Tuning a minibinder against a bacterial DUF4410 protein

Our target is a bacterial DUF4410 domain-containing protein, possibly just one domain of it: MLLAGAAGGIRWTPPKSWKAQPERPMRAATYTVPAAPGDAEPGECAVFYFGPGQGGGVDENIRRWIGQFSAVDGKPATRAASVRGMKVTHIDVSGSYAGMGGPMAPARTPKPGYRLLGAIIEGPEGAVFFKLTGPAKTVAAARAEFEAMIESAAKG

Our starting binder is a 64-residue miniprotein with three helices: SPEEDRRIMARIERARRLVREKIGDPALERRFDEMYEDILELRRQGLSAREAFNIGMDRFPDFF

The site is largely loops. One target loop presents Glu23, Arg24, Pro25 and Met26, another runs from Tyr49 and Phe50 through Gln54, and a third carries Gly99 and Met100. A helix contributes Glu60, Arg64 and Gln68, and strands supply Phe48 and Lys131. Every structure and binding effect here, however plausible, is computed rather than measured.

Consider F32L with F64A, a pair predicted to worsen binding greatly. The binder's Phe32 rests on target Pro25 and Met26, while its terminal Phe64 lies against target Met26 and Phe50 and hydrogen-bonds through the backbone to Lys131. The smaller replacements only graze the target, and the binder shifts. Lost hydrophobic bulk is a likely cause, though we cannot apportion it between the mutations.

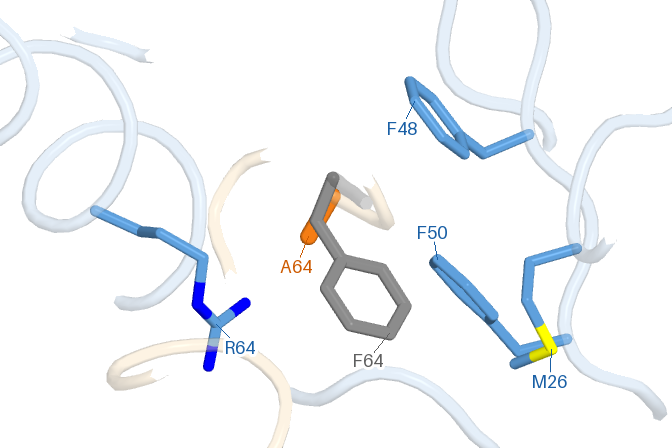
F64A beside target Met26, Phe48, Phe50 and Arg64, with the old side chain gray, the new one orange and target residues blue. Only one of the repeated predictions is pictured each time, with dashes for its possible hydrogen bonds; the discussion ignores those that don't recur across predictions.

Predicted binding by the I23V, D62N variant trails far behind that of the current lead, still our starting design. In the lead, binder Ile23 brushes target Glu23 and Pro25, and binder Asp62 sits against target Met100. Removing a methyl group and a charge seems modest, yet the model can no longer place the binder reliably, so we have no new contacts to explain why.

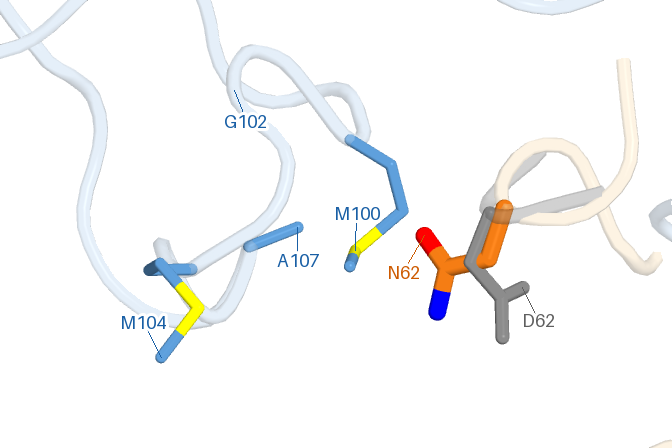
D62N with target Met100, Gly102, Met104 and Ala107.

For this binder, R50A with N54R helps predicted binding. In helix 3, Ala50 gives up the arginine's hydrogen bond to the backbone of target Gly53. But where binder Asn54 only skimmed the surface, the longer, positive Arg54 makes a salt bridge with target Glu60. Elsewhere, the binder gains contacts with target Gly102 and Pro103, and its Asp58 loses a bridge to target Arg63. The new charge pair may outweigh the losses, although the mutations come together. This variant becomes the current lead.

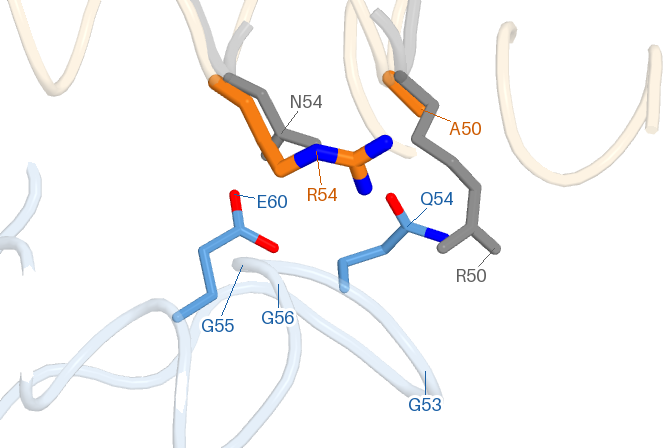
N54R and R50A with target Gly53, Gln54, Gly55, Gly56 and Glu60.

Upon R54F, the complex is predicted to form far less readily. The ring lies against target Gly55, Gly56 and Glu60, but cannot replace the salt bridge. This single mutation suggests that pairing with the target's acid matters more here than covering surface, and we keep the arginine.

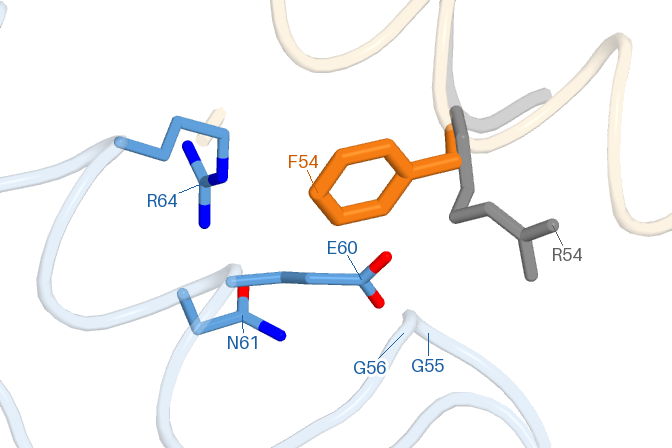
R54F with target Gly55, Gly56, Glu60, Asn61 and Arg64.

Think of R54E with F64Y as a major downgrade to predicted binding. No reliable arrangement emerges, so we can only reason from the old contacts. A glutamate at binder position 54 would face target Glu60 with a like charge, and tyrosine would bring a hydroxyl toward target Met26 and Phe50. Either could be costly.

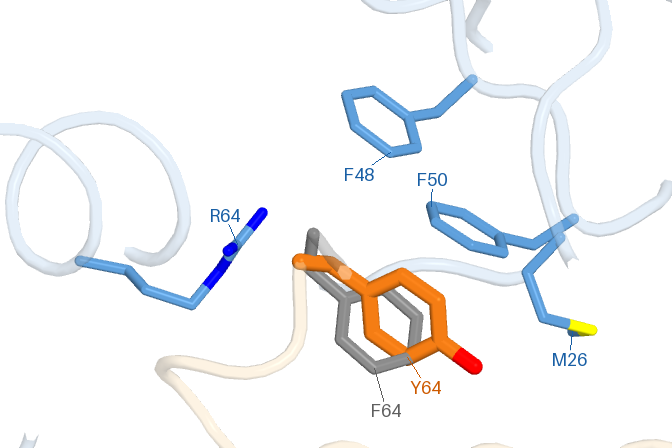
F64Y with target Met26, Phe48, Phe50 and Arg64.

The likely effect of L18A is that binding gets weaker. Leu18, in the binder's first helix, spans target Glu23, Arg24 and Pro25, whereas alanine just reaches Glu23. This loop appears to need a side chain long enough to lie across it.

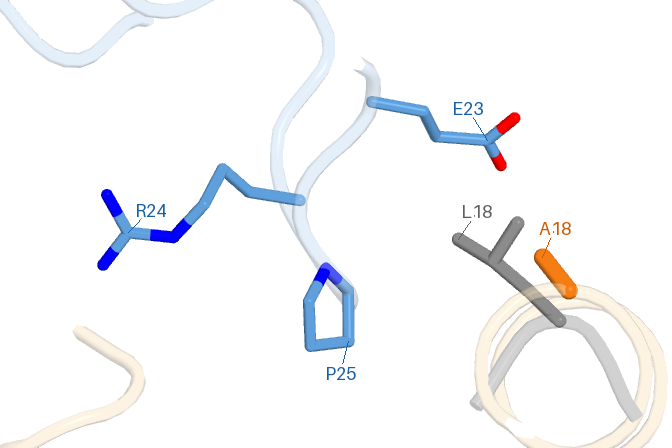
L18A with target Glu23, Arg24 and Pro25.

Now consider E4D with R11Q, which the model expects to improve binding. In helix 1, the shorter Asp4 keeps the hydrogen bond to target Gln54. Arg11 lay against target Phe50 and bonded to its backbone; Gln11 keeps that packing, adds Met26, and bonds to the backbone of Tyr49 instead. Binder Leu28 loses contact with target Pro25. A compact, neutral amide may suit this partly hydrophobic spot, though neither mutation is tested alone. Both go into the current lead.

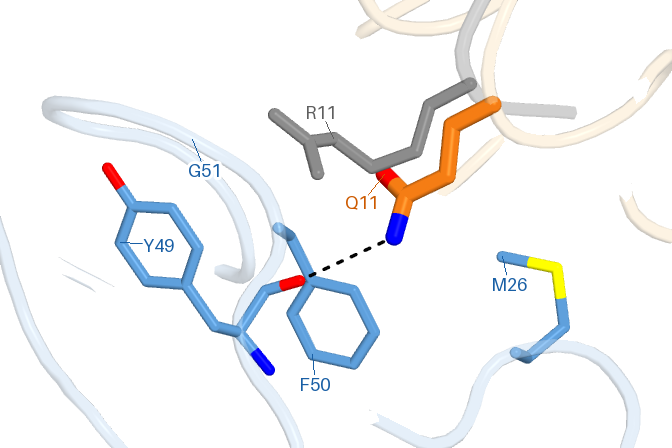
R11Q with target Met26, Tyr49, Phe50 and Gly51.

Binding by the L28A, R31K variant is predicted to fall short of the current lead's. In helix 2, position 28 touches target Pro103 as either residue. Binder Arg31 sits near the like charge of target Arg108, while lysine makes no lasting contact. Salt bridges to target Glu23 and Arg64 appear elsewhere, but binder Phe63 leaves target Pro25. Perhaps lost packing outweighs the better electrostatics.

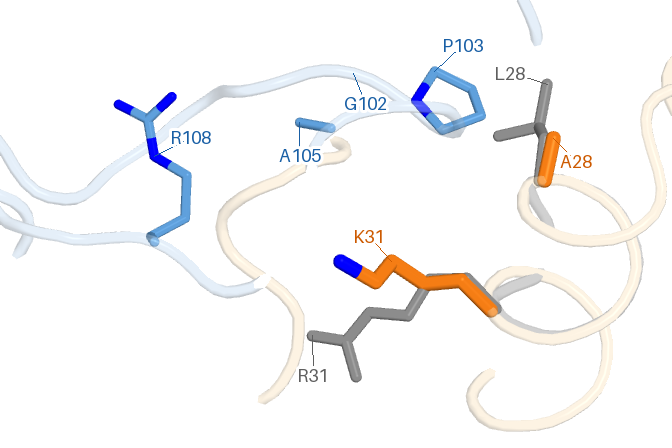
R31K and L28A with target Gly102, Pro103, Ala105 and Arg108.

For this binder, A27N with F63L hinders predicted binding. Position 27, in helix 2, only skirts the target around Met104 either way. In the binder's tail, Leu63 loses the contact that phenylalanine makes with target Pro25, and Pro61 comes away from target Gln68. Aromatic rings pack well against proline, so a loosened tail is a plausible explanation, despite new contacts elsewhere.

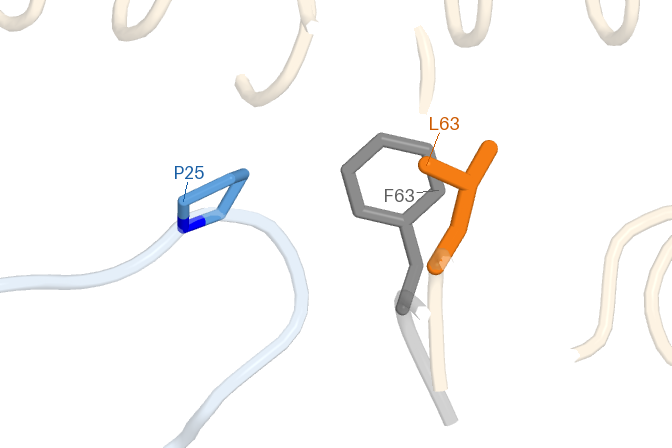
F63L with target Pro25.

Upon R31H, the modelled complex forms much less readily. Histidine removes the like-charge encounter with target Arg108 and settles against Pro103, both of which sound favorable. Yet in helix 1, binder Asp4 loses its hold on target Gln54. The local contacts do not explain this result, and we keep Arg31.

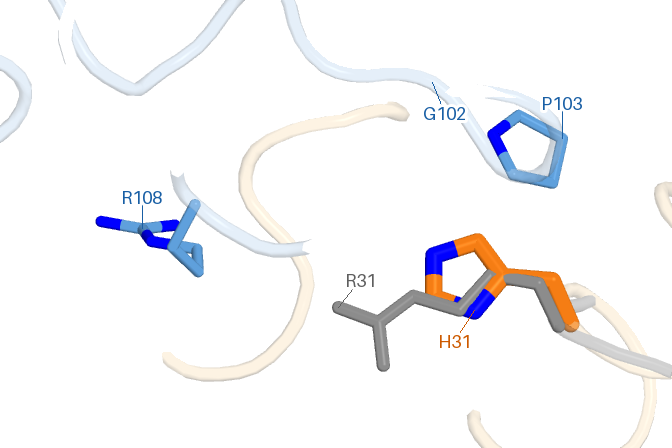
R31H with target Gly102, Pro103 and Arg108.

Think of F53L as an upgrade to predicted binding. Phe53, in the binder's third helix, touches target Met26 and Phe50. Leucine keeps only Phe50, but binder Ile12 now meets Met26, while Asp4 retains its hydrogen bond to target Gln54 with less packing. The smaller hydrophobe may let helix 1 settle around the methionine. We carry Leu53 into the current lead.

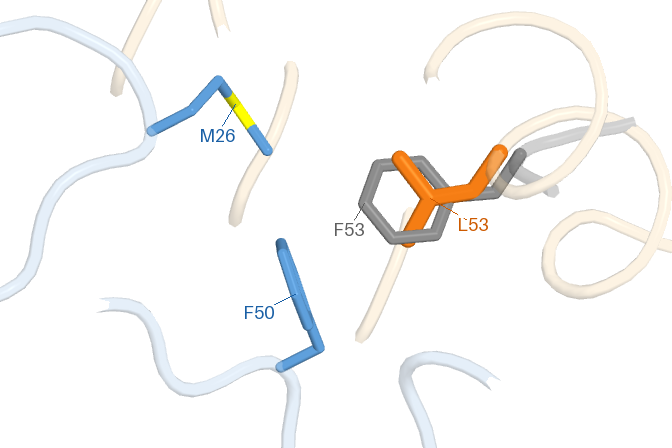
F53L with target Met26 and Phe50.

The expected effect of I8H with P61S is that binding gets much weaker. Both add hydrogen bonds, binder His8 to target Gln54 and binder Ser61 to the backbone of target Gly99. But the binder moves: its Gln11 leaves target Phe50, its Ile12 leaves Met26, and its Phe64 loses a backbone bond to target Arg64. The polar gains apparently cannot repay this, and losing proline's rigidity may contribute.

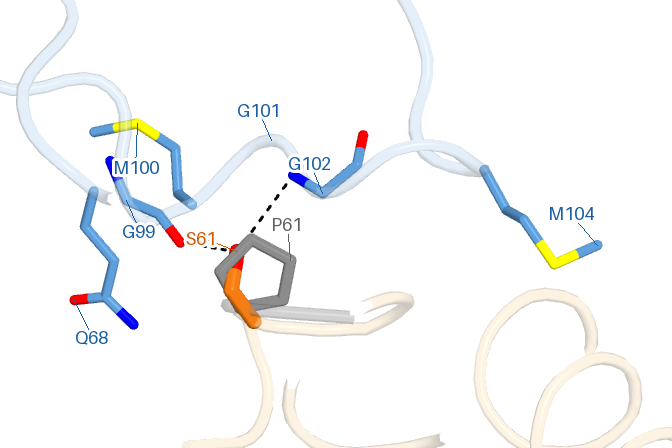
P61S with target Gln68, Gly99, Met100, Gly101, Gly102 and Met104.

Consider R7F, which tends to worsen binding in the model. Arg7, in helix 1, hardly reaches target Pro52, whereas phenylalanine lies along Tyr49, Phe50 and Gly51. Meanwhile binder Gln11, one turn away, loses target Met26. The ring may gain its contacts at the expense of a better-placed neighbor.

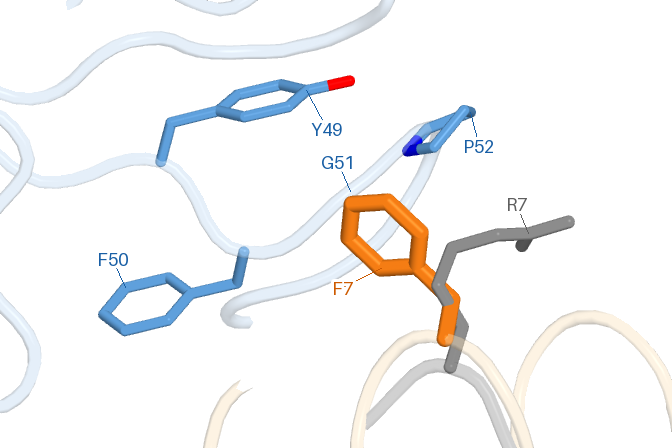
R7F with target Tyr49, Phe50, Gly51 and Pro52.

Predicted binding by the F60V variant lags far behind the current lead's. Neither residue at this position in the binder's tail has a persistent target contact. Still, the interface rearranges: some contacts appear, while binder Asp4, Gln11 and Ile12 lose theirs with target Gln54, Phe50 and Met26, respectively. We might infer that Phe60 supports the binder's own shape.

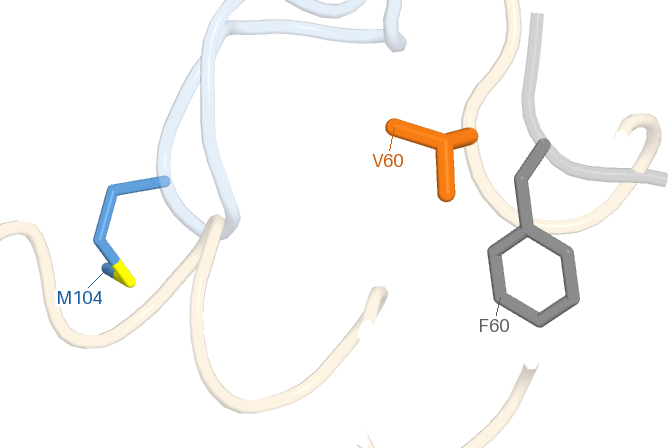
F60V with target Met104.

For this binder, A15M with F64I severely hinders predicted binding, leaving no trustworthy placement. In the lead, binder Ala15 fits against target Pro25 and Met26, and binder Phe64 meets target Met26, Phe48 and Phe50. Methionine could crowd the first spot, and branched isoleucine could fill the second poorly, but we cannot separate the two.

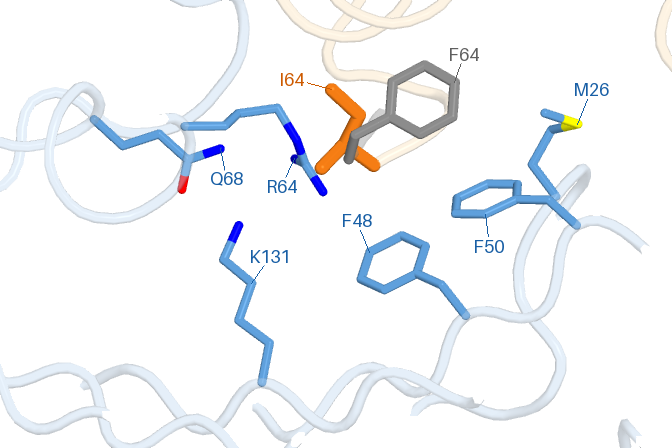
F64I with target Met26, Phe48, Phe50, Arg64, Gln68 and Lys131.

Upon R7K with R59A, the complex is expected to form less readily. Binder Lys7 loses the arginine's faint touch on target Pro52, while Ala59, in helix 3, grazes target Pro103 where arginine had no stable contact. Such marginal changes leave the decline unexplained.

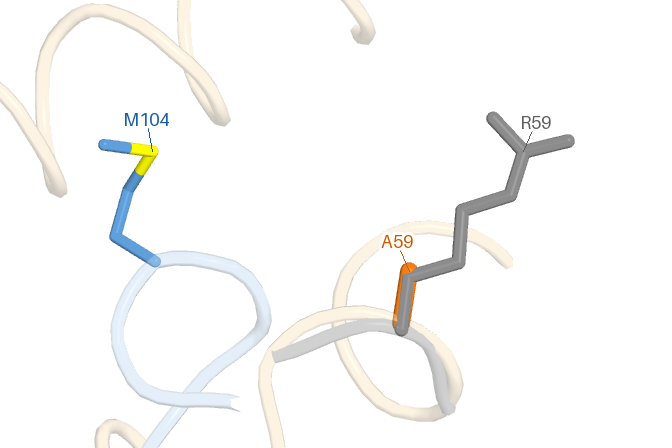
R59A with target Met104.

Think of V19I as roughly neutral for predicted binding. Both branched hydrophobes rest on target Pro25 from helix 1, though binder Phe63 loses its contact with that proline. The extra carbon seems to buy nothing, so valine stays.

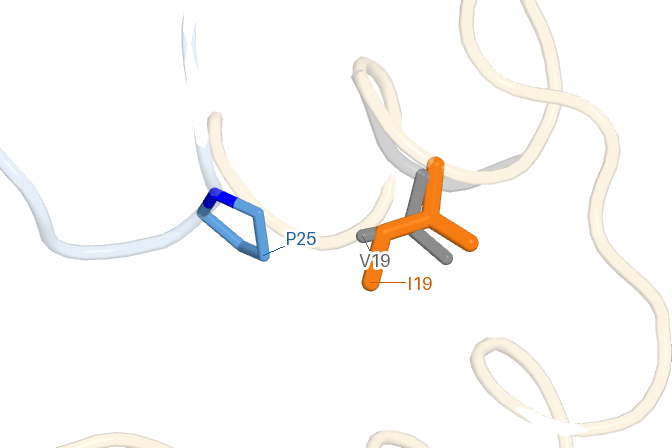
V19I with target Pro25.

Our best design therefore carries E4D, R11Q, R50A, F53L and N54R. It is predicted to bind far better than the start, with a confidently modelled interface: SPEDDRRIMAQIERARRLVREKIGDPALERRFDEMYEDILELRRQGLSAAEALRIGMDRFPDFF

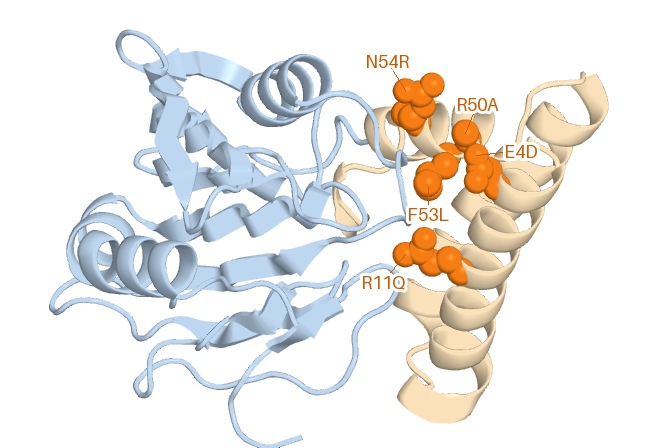
The final complex, with the target pale blue, the binder pale orange and side chains that differ from the start as orange spheres.

So what does this target want? The predictions favor a fitted hydrophobic surface around its Pro25, Met26 and Phe50. On the binder, that means a leucine's reach at 18, valine or isoleucine at 19, and leucine over phenylalanine at 53, with Ile12 and Met57 alongside. They also favor keeping a small Ala15 and phenylalanines at 32, 63 and 64, although that evidence comes from paired mutations.

Around this patch, the model prefers a positive arginine at binder position 54, facing target Glu60. The best design also has Asp4 bonding to target Gln54, Gln11 bonding to the backbone of target Tyr49, and Pro61 and Asp62 against the target's Gly99 loop.

The predictions disfavor an aromatic ring at binder positions 7 or 54, and probably an acid at 54. They also caution against replacing binder Phe60 just because it makes no lasting target contact, or Arg31 just because its charge looks misplaced. Here a new contact seems worth having only if the rest of the interface stays seated.